The starting design was a 77-residue minibinder that laid its β-strands against helices and neighbouring loops of the target, an N-acetyltransferase from an Anaerolineales bacterium.

Target sequence: MQQQAMLTEFVSKRGKLIRVRQIRADEAYLLLDLFAHMSSESRYQRFLQTVDHISKQRLWDEAAHIARQSEAGDVCLGGFVMNKRGQETLVGAARYVQVDAGSVEIALSIRDDYQNQGVGTGLLALLIGEARERGVSQIVATVQNDNERMLHLLHLLDLPVTRTVEGASSFFAIDLV

Starting binder sequence: DEVILKEGNVEVIRFRLGDRLVFEIRIPADESGLSEDEVEEILDEVLEKLKKEFGNLEVFLEIYEDGTYIFDAIVLK

Structure prediction before any mutation:
Amino acid sequence: MQQQAMLTEFVSKRGKLIRVRQIRADEAYLLLDLFAHMSSESRYQRFLQTVDHISKQRLWDEAAHIARQSEAGDVCLGGFVMNKRGQETLVGAARYVQVDAGSVEIALSIRDDYQNQGVGTGLLALLIGEARERGVSQIVATVQNDNERMLHLLHLLDLPVTRTVEGASSFFAIDLV
Amino acid sequence: DEVILKEGNVEVIRFRLGDRLVFEIRIPADESGLSEDEVEEILDEVLEKLKKEFGNLEVFLEIYEDGTYIFDAIVLK
């Protein structure tokens, strides 16, 4: 039986119980499942690729890289629901990695059928809380300017945000101190 | 990729993702006239056979494509 590293929960806008814990280094397959259930547009926004199909091996390489970040002391929070087989299904992931002293870069991925239900907002809020507890002073993100969902989520944080437009993308810096 | 079981129209394909052993279980439900419950029963039977040889497995991906259910199961550490 796997031991839980962190357990908290919230209820989505559609009444689903979302349980939150860290994703472990040996759980890349959960991330691969999440990526497989994202739309081509959502995958483009996350991976910045224009191809219609990303191979399972390429998705695995990214998933494995992300999962191993938990071994380096970075944070990868997963939102889970229970499936019909009594197993956890990953419906969203919010993570950060250290990029400078006191500065972390965030990423958010949400399963397509769980978008616009408050799951992204809930996971992001929990991730920011964890970053504050660990003494992170700044969050950064690079977001495509046509990624309306992520831009909206960043706006809803109600934090001091600096946006620098860089071609088709924007660089966001959010001070936590 | 290696086909390791072909019973009727059900195929089990062995492959690796990184260093992890994965089985893809393909059940052609439409061609065989199978209900969702019958698909789950077949899946359970295949998983029990694989468990006896390879240890505990977790189904982490389920896709329905062109009348076929496709399940990926990973061998747990």

All structures and binding outcomes here were computed predictions, not laboratory measurements.

Binder Glu58, Phe60 and Ile74 gathered around target Tyr29, while binder Phe15, Leu17 and Arg20 covered the patch formed by target Lys56 and Trp60. Salt bridges joined binder Glu24 and Asp72 to target Lys56, and binder Glu40 and Glu62 to the target loop carrying Lys84 and Arg85. Each trial modified the best design so far, called the parent sequence.

## Trial 1

The replacements L43I, E58D and F60Y together scored below the parent sequence. Binder Glu58 had hydrogen-bonded to target Tyr29, Phe60 had rested against the same ring, and helical Leu43 had only grazed target Arg85. The variant could not be placed reliably, and no single replacement could be blamed.

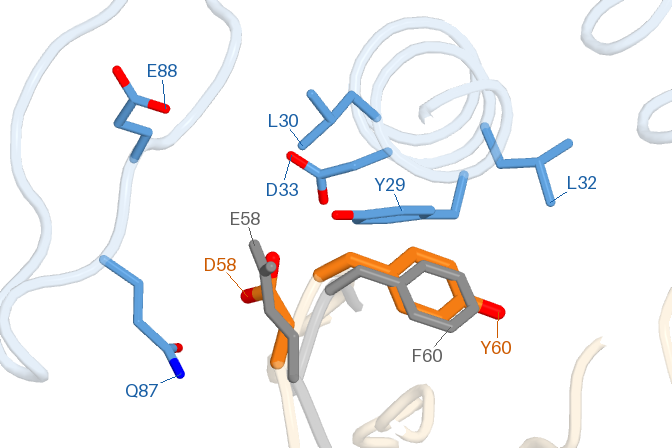
E58D and F60Y near target Tyr29 and Gln87, with old side chains gray, new ones orange and target residues blue. These views use one predicted model apiece and draw its polar contacts as dashes; some don't hold up in repeat predictions, and the text doesn't count them.

## Trial 2

D30E ranked level with the parent sequence and was not kept. Neither acid made a lasting target contact from this binder loop.

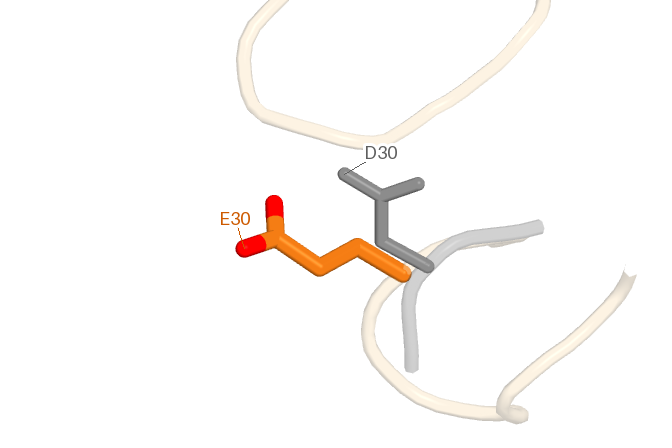
D30E, with no target residue close enough to draw.

## Trial 3

With L17R, predicted binding was far weaker. Leu17, on the binder's second strand, had lain against target Lys56 and Trp60. No dependable pose emerged with arginine, which probably traded a hydrophobic fit for repulsion from the lysine.

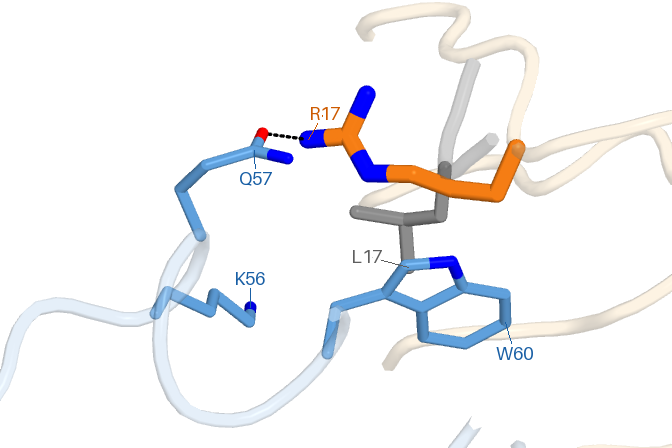
L17R beside target Lys56, Gln57 and Trp60.

## Trial 4

E62R with D72G ranked far lower. The pair removed the binder acids that had bridged to target Arg85 and Lys56, respectively. Lost charge pairing was a plausible cause, though glycine can also destabilise a strand, and the new pose was uncertain.

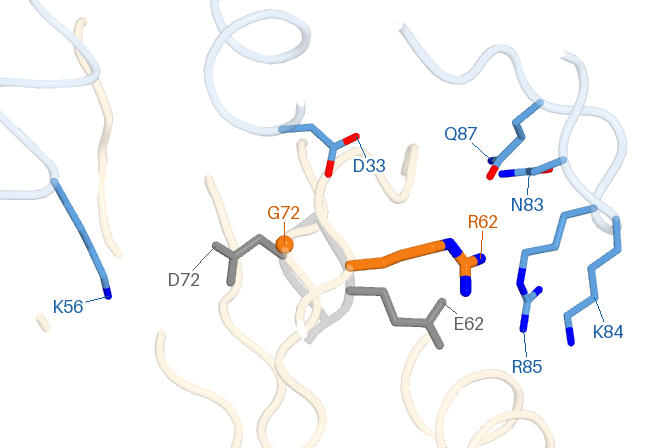
E62R and D72G near target Lys56, Lys84 and Arg85.

## Trial 5

I74V scored below the parent sequence. Ile74, on the binder's fifth strand, had leaned on target Tyr29. Valine is one carbon smaller and may have covered the ring less well, but there was no reliable pose to confirm this.

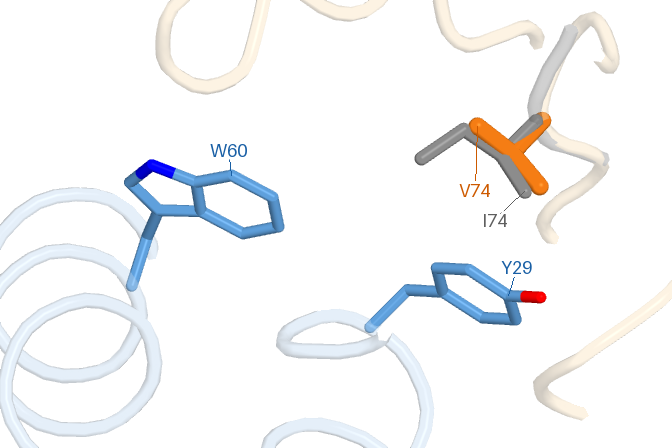
I74V near target Tyr29 and Trp60.

## Trial 6

Predicted binding was weaker with R20K and E62D. Binder Lys20 still met target Trp60 but lacked arginine's hydrogen bond to the backbone of target Asp26. Binder Asp62 kept the bridge to target Arg85, and binder Leu76 gained contact with target Tyr29. Either the lost bond or the shorter acid could have mattered.

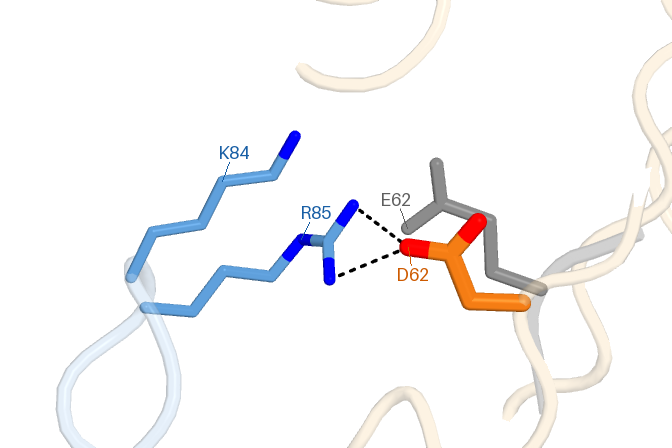
E62D beside target Lys84 and Arg85.

## Trial 7

F15M with F60Y scored about the same as the parent sequence, which was retained. Binder Met15 only brushed target Lys56, where phenylalanine had made fuller contact, while binder Tyr60 reached target Leu32 as well as Tyr29. A loss and a gain may have cancelled.

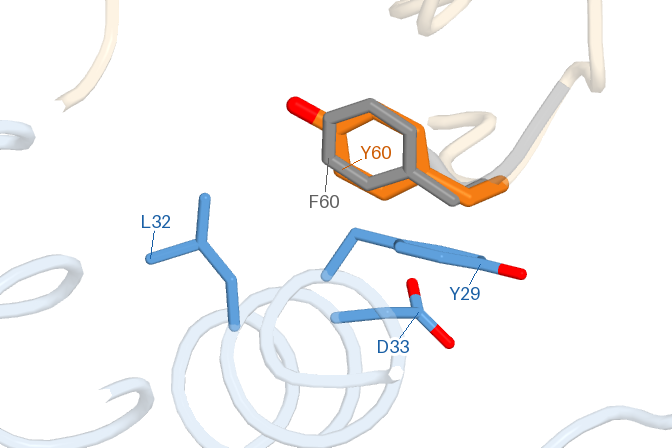
F60Y near target Tyr29, Leu32 and Asp33.

## Trial 8

The combination of R16K, D72Y and I74V ranked far lower, with no trustworthy placement. Binder Arg16 had made a backbone hydrogen bond to target Gln57, Asp72 had paired with target Lys56, and Ile74 had met target Tyr29. I74V alone had cost less, suggesting that at least one other replacement added to the loss.

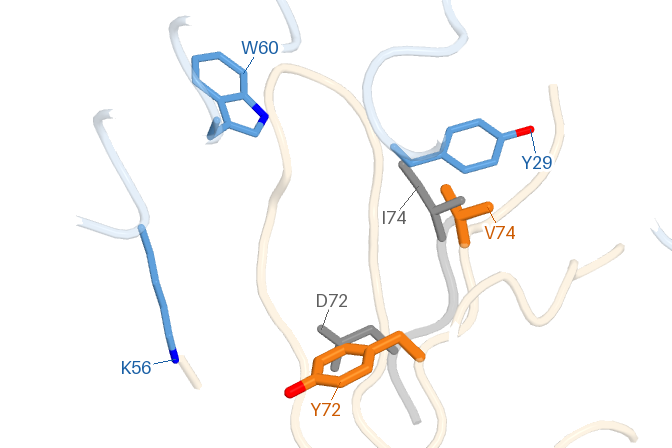
I74V and D72Y near target Tyr29, Lys56 and Trp60.

## Trial 9

D72W scored above the parent sequence and was carried forward. On the binder's fifth strand, a salt bridge to target Lys56 gave way to tryptophan packing against that lysine and target Phe47. Binder Glu24 also lost its bridge to the lysine, while binder Asp1 gained one. Lysine has a long hydrocarbon stem, and covering it with a broad indole ring probably outweighed the lost charge pairing.

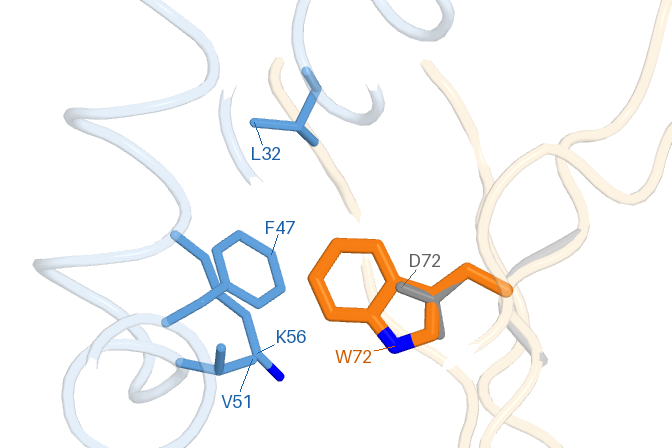
D72W near target Phe47 and Lys56, with the old binder laid onto the new pose.

## Trial 10

Together, I13T, E58R and V59P ranked higher, and all were kept. On the binder's fourth strand, Arg58 still lay along target Tyr29 and Gln87, but hydrogen-bonded to the backbone of target Glu88 instead of to the tyrosine. Binder Pro59 touched target Arg85 more lightly than valine had, Leu61 settled against target Asp33 as at the start, and position 13 stayed off the interface. Arginine's reach may have helped, but its effect was not isolated.

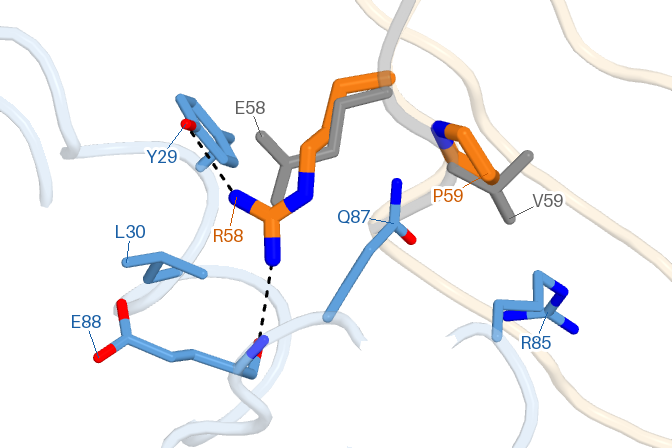
E58R and V59P near target Tyr29, Arg85, Gln87 and Glu88.

## Trial 11

L17P with F71L gave far weaker predicted binding and an unresolved pose. Binder Leu17 had covered target Lys56 and Trp60, whereas Phe71 had scarcely reached target Arg85. Proline, which lacks the backbone NH used in strand pairing, seemed the likelier cause.

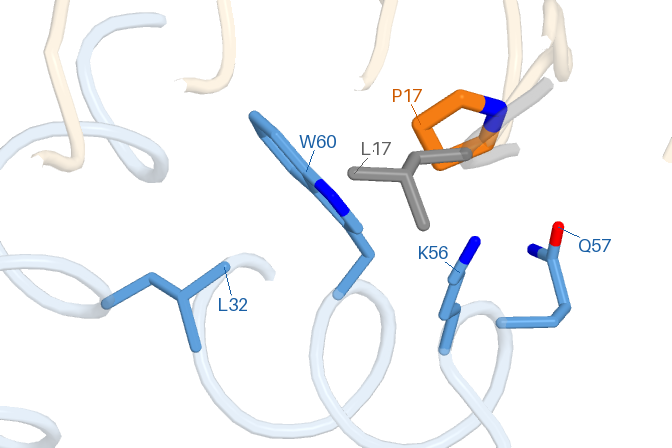
L17P near target Lys56, Gln57 and Trp60.

## Trial 12

The variant carrying L57V and F71L ranked higher and became the parent sequence. Before and after, binder position 57 made no persistent target contact and position 71 only skimmed target Arg85. Elsewhere, binder Ile74 gained contact with target Trp60 and binder Leu76 with target Tyr29, while binder Arg20 lost its bond to target Asp26. The benefit was perhaps indirect, through a small adjustment of the sheet.

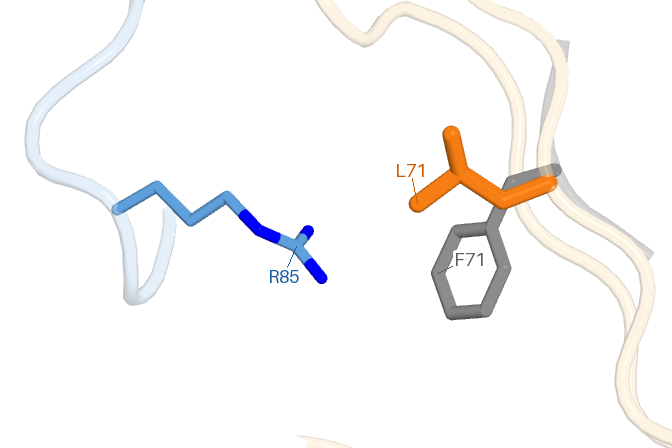
F71L near target Arg85.

## Trial 13

R58E with W72N scored far below the parent sequence. Binder Glu58 stayed against target Tyr29 but hydrogen-bonded to target Gln87 rather than Glu88. Binder Asn72 hardly reached target Lys56, whereas tryptophan had by then covered both it and target Leu32. A new backbone hydrogen bond from binder Leu61 to target Asp33 apparently did not compensate.

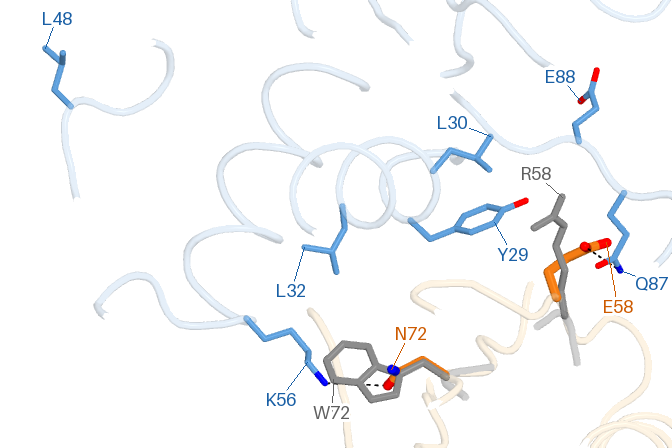
R58E and W72N near target Tyr29, Leu32, Lys56 and Gln87.

## Trial 14

R20E ranked far lower. Arg20, on the binder's third strand, had rested against target Trp60. Glutamate yielded no credible pose; a negative charge probably suited neither that aromatic ring nor nearby target Asp26.

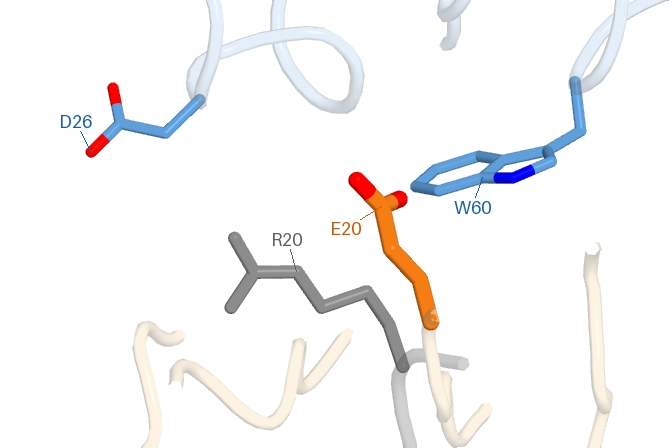
R20E beside target Asp26 and Trp60.

## Trial 15

I63E left predicted binding essentially unchanged and was not adopted. Binder Ile63 had grazed target Leu48, whereas glutamate bridged to target Lys56. Binder Asp1 lost its own bridge to that lysine, and Leu17 exchanged the lysine for target Gln57. The new contacts seemed merely to replace old ones.

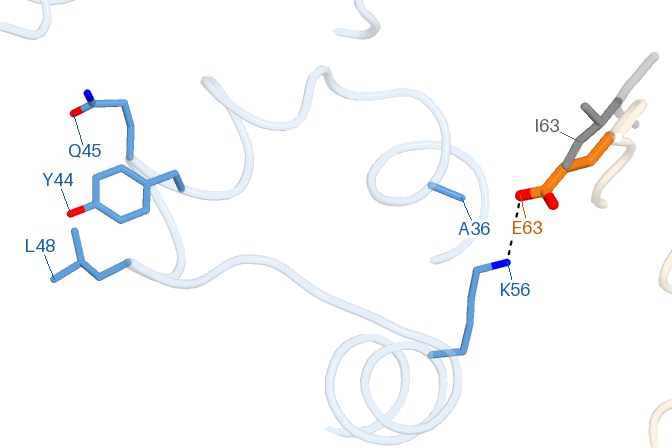
I63E near target Leu48 and Lys56.

## Trial 16

W72T scored far below the parent sequence. Binder Thr72 touched and hydrogen-bonded to target Lys56 but lost target Leu32, and the pose shifted. Binder Arg20 and Glu24 regained their original polar contacts, while Asp1 and Leu17 left target Lys56 and Arg16 lost its bond to target Gln57. Tryptophan's bulk appeared to hold the binder in its more favourable position.

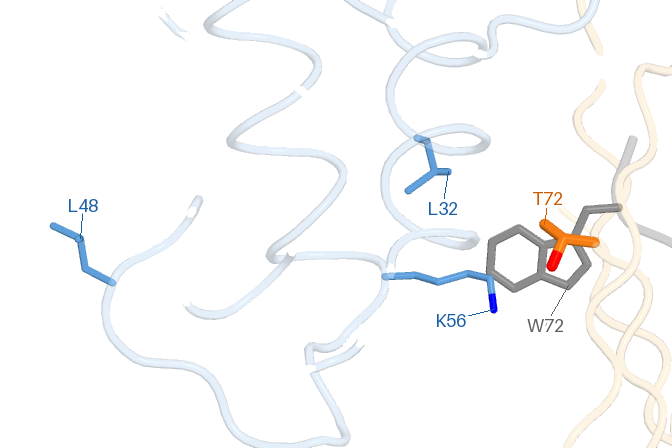
W72T near target Leu32, Leu48 and Lys56.

## Trial 17

Predicted binding was far weaker with F60N. Phe60, on the binder's fourth strand, had spanned target Tyr29 and Leu32. A small polar amide probably could not cover this hydrophobic patch as phenylalanine or tyrosine had, although the pose was too uncertain to interpret.

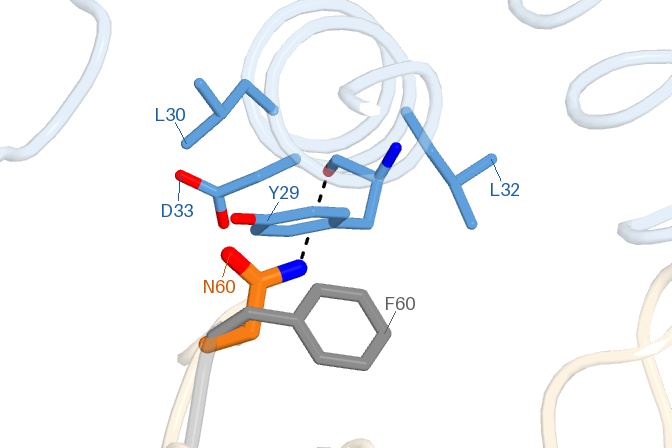
F60N near target Tyr29 and Leu32.

## Trial 18

L17V with E65K ranked lower. Binder Val17 still met target Lys56 and Trp60, but neighbouring Arg16 lost its backbone bond to target Gln57. Binder Lys65 lay against target Gln49, where glutamate had only brushed target Tyr44, and binder Asp44 gained a bridge to target Arg85. These mixed changes did not clearly explain the decline.

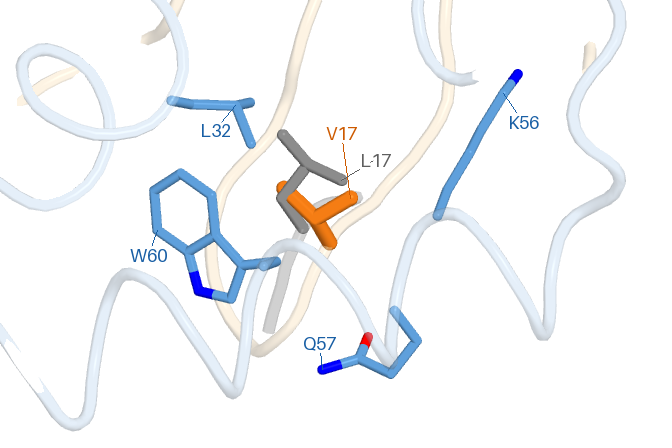
L17V near target Lys56, Gln57 and Trp60.

## The final design and the target's preferences

The overall best design came from trial 12 and ranked far higher than the start, carrying I13T, L57V, E58R, V59P, F71L and D72W.

Final binder sequence: DEVILKEGNVEVTRFRLGDRLVFEIRIPADESGLSEDEVEEILDEVLEKLKKEFGNVRPFLEIYEDGTYILWAIVLK

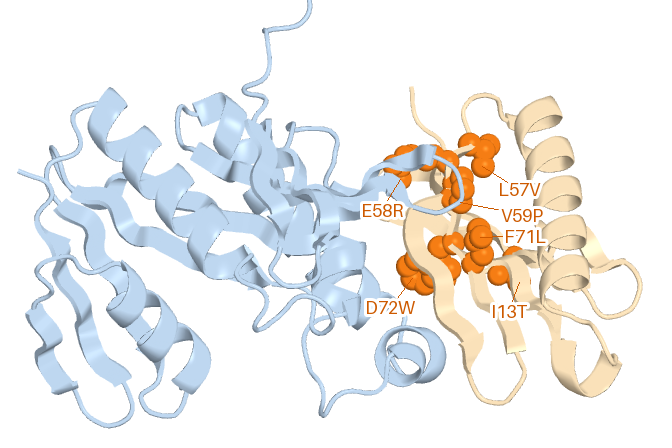
The final complex, with the target pale blue, the binder pale orange and side chains that differ from the start as orange spheres.

The predictions favoured large hydrophobic side chains over target Tyr29, Leu32, Trp60 and the stem of Lys56. On the binder, this meant tryptophan at 72, leucine at 17, isoleucine at 74 and an aromatic ring at 60. Around them, the best model placed binder Arg20 against target Trp60, Arg58 beside target Gln87 and Glu88, and acids at 40 and 62 facing target Lys84 and Arg85. Only D72W was isolated as a gain; the other retained replacements arrived in groups.

The predictions disfavoured small polar residues at binder positions 60 and 72, arginine at 17, an acid at 20 and a shorter side chain at 74. Proline or valine at 17, arginine at 62 and tyrosine at 72 also appeared in lower-ranked designs, though only alongside other replacements. Added hydrogen bonds and salt bridges did not appear to make up for lost hydrophobic cover.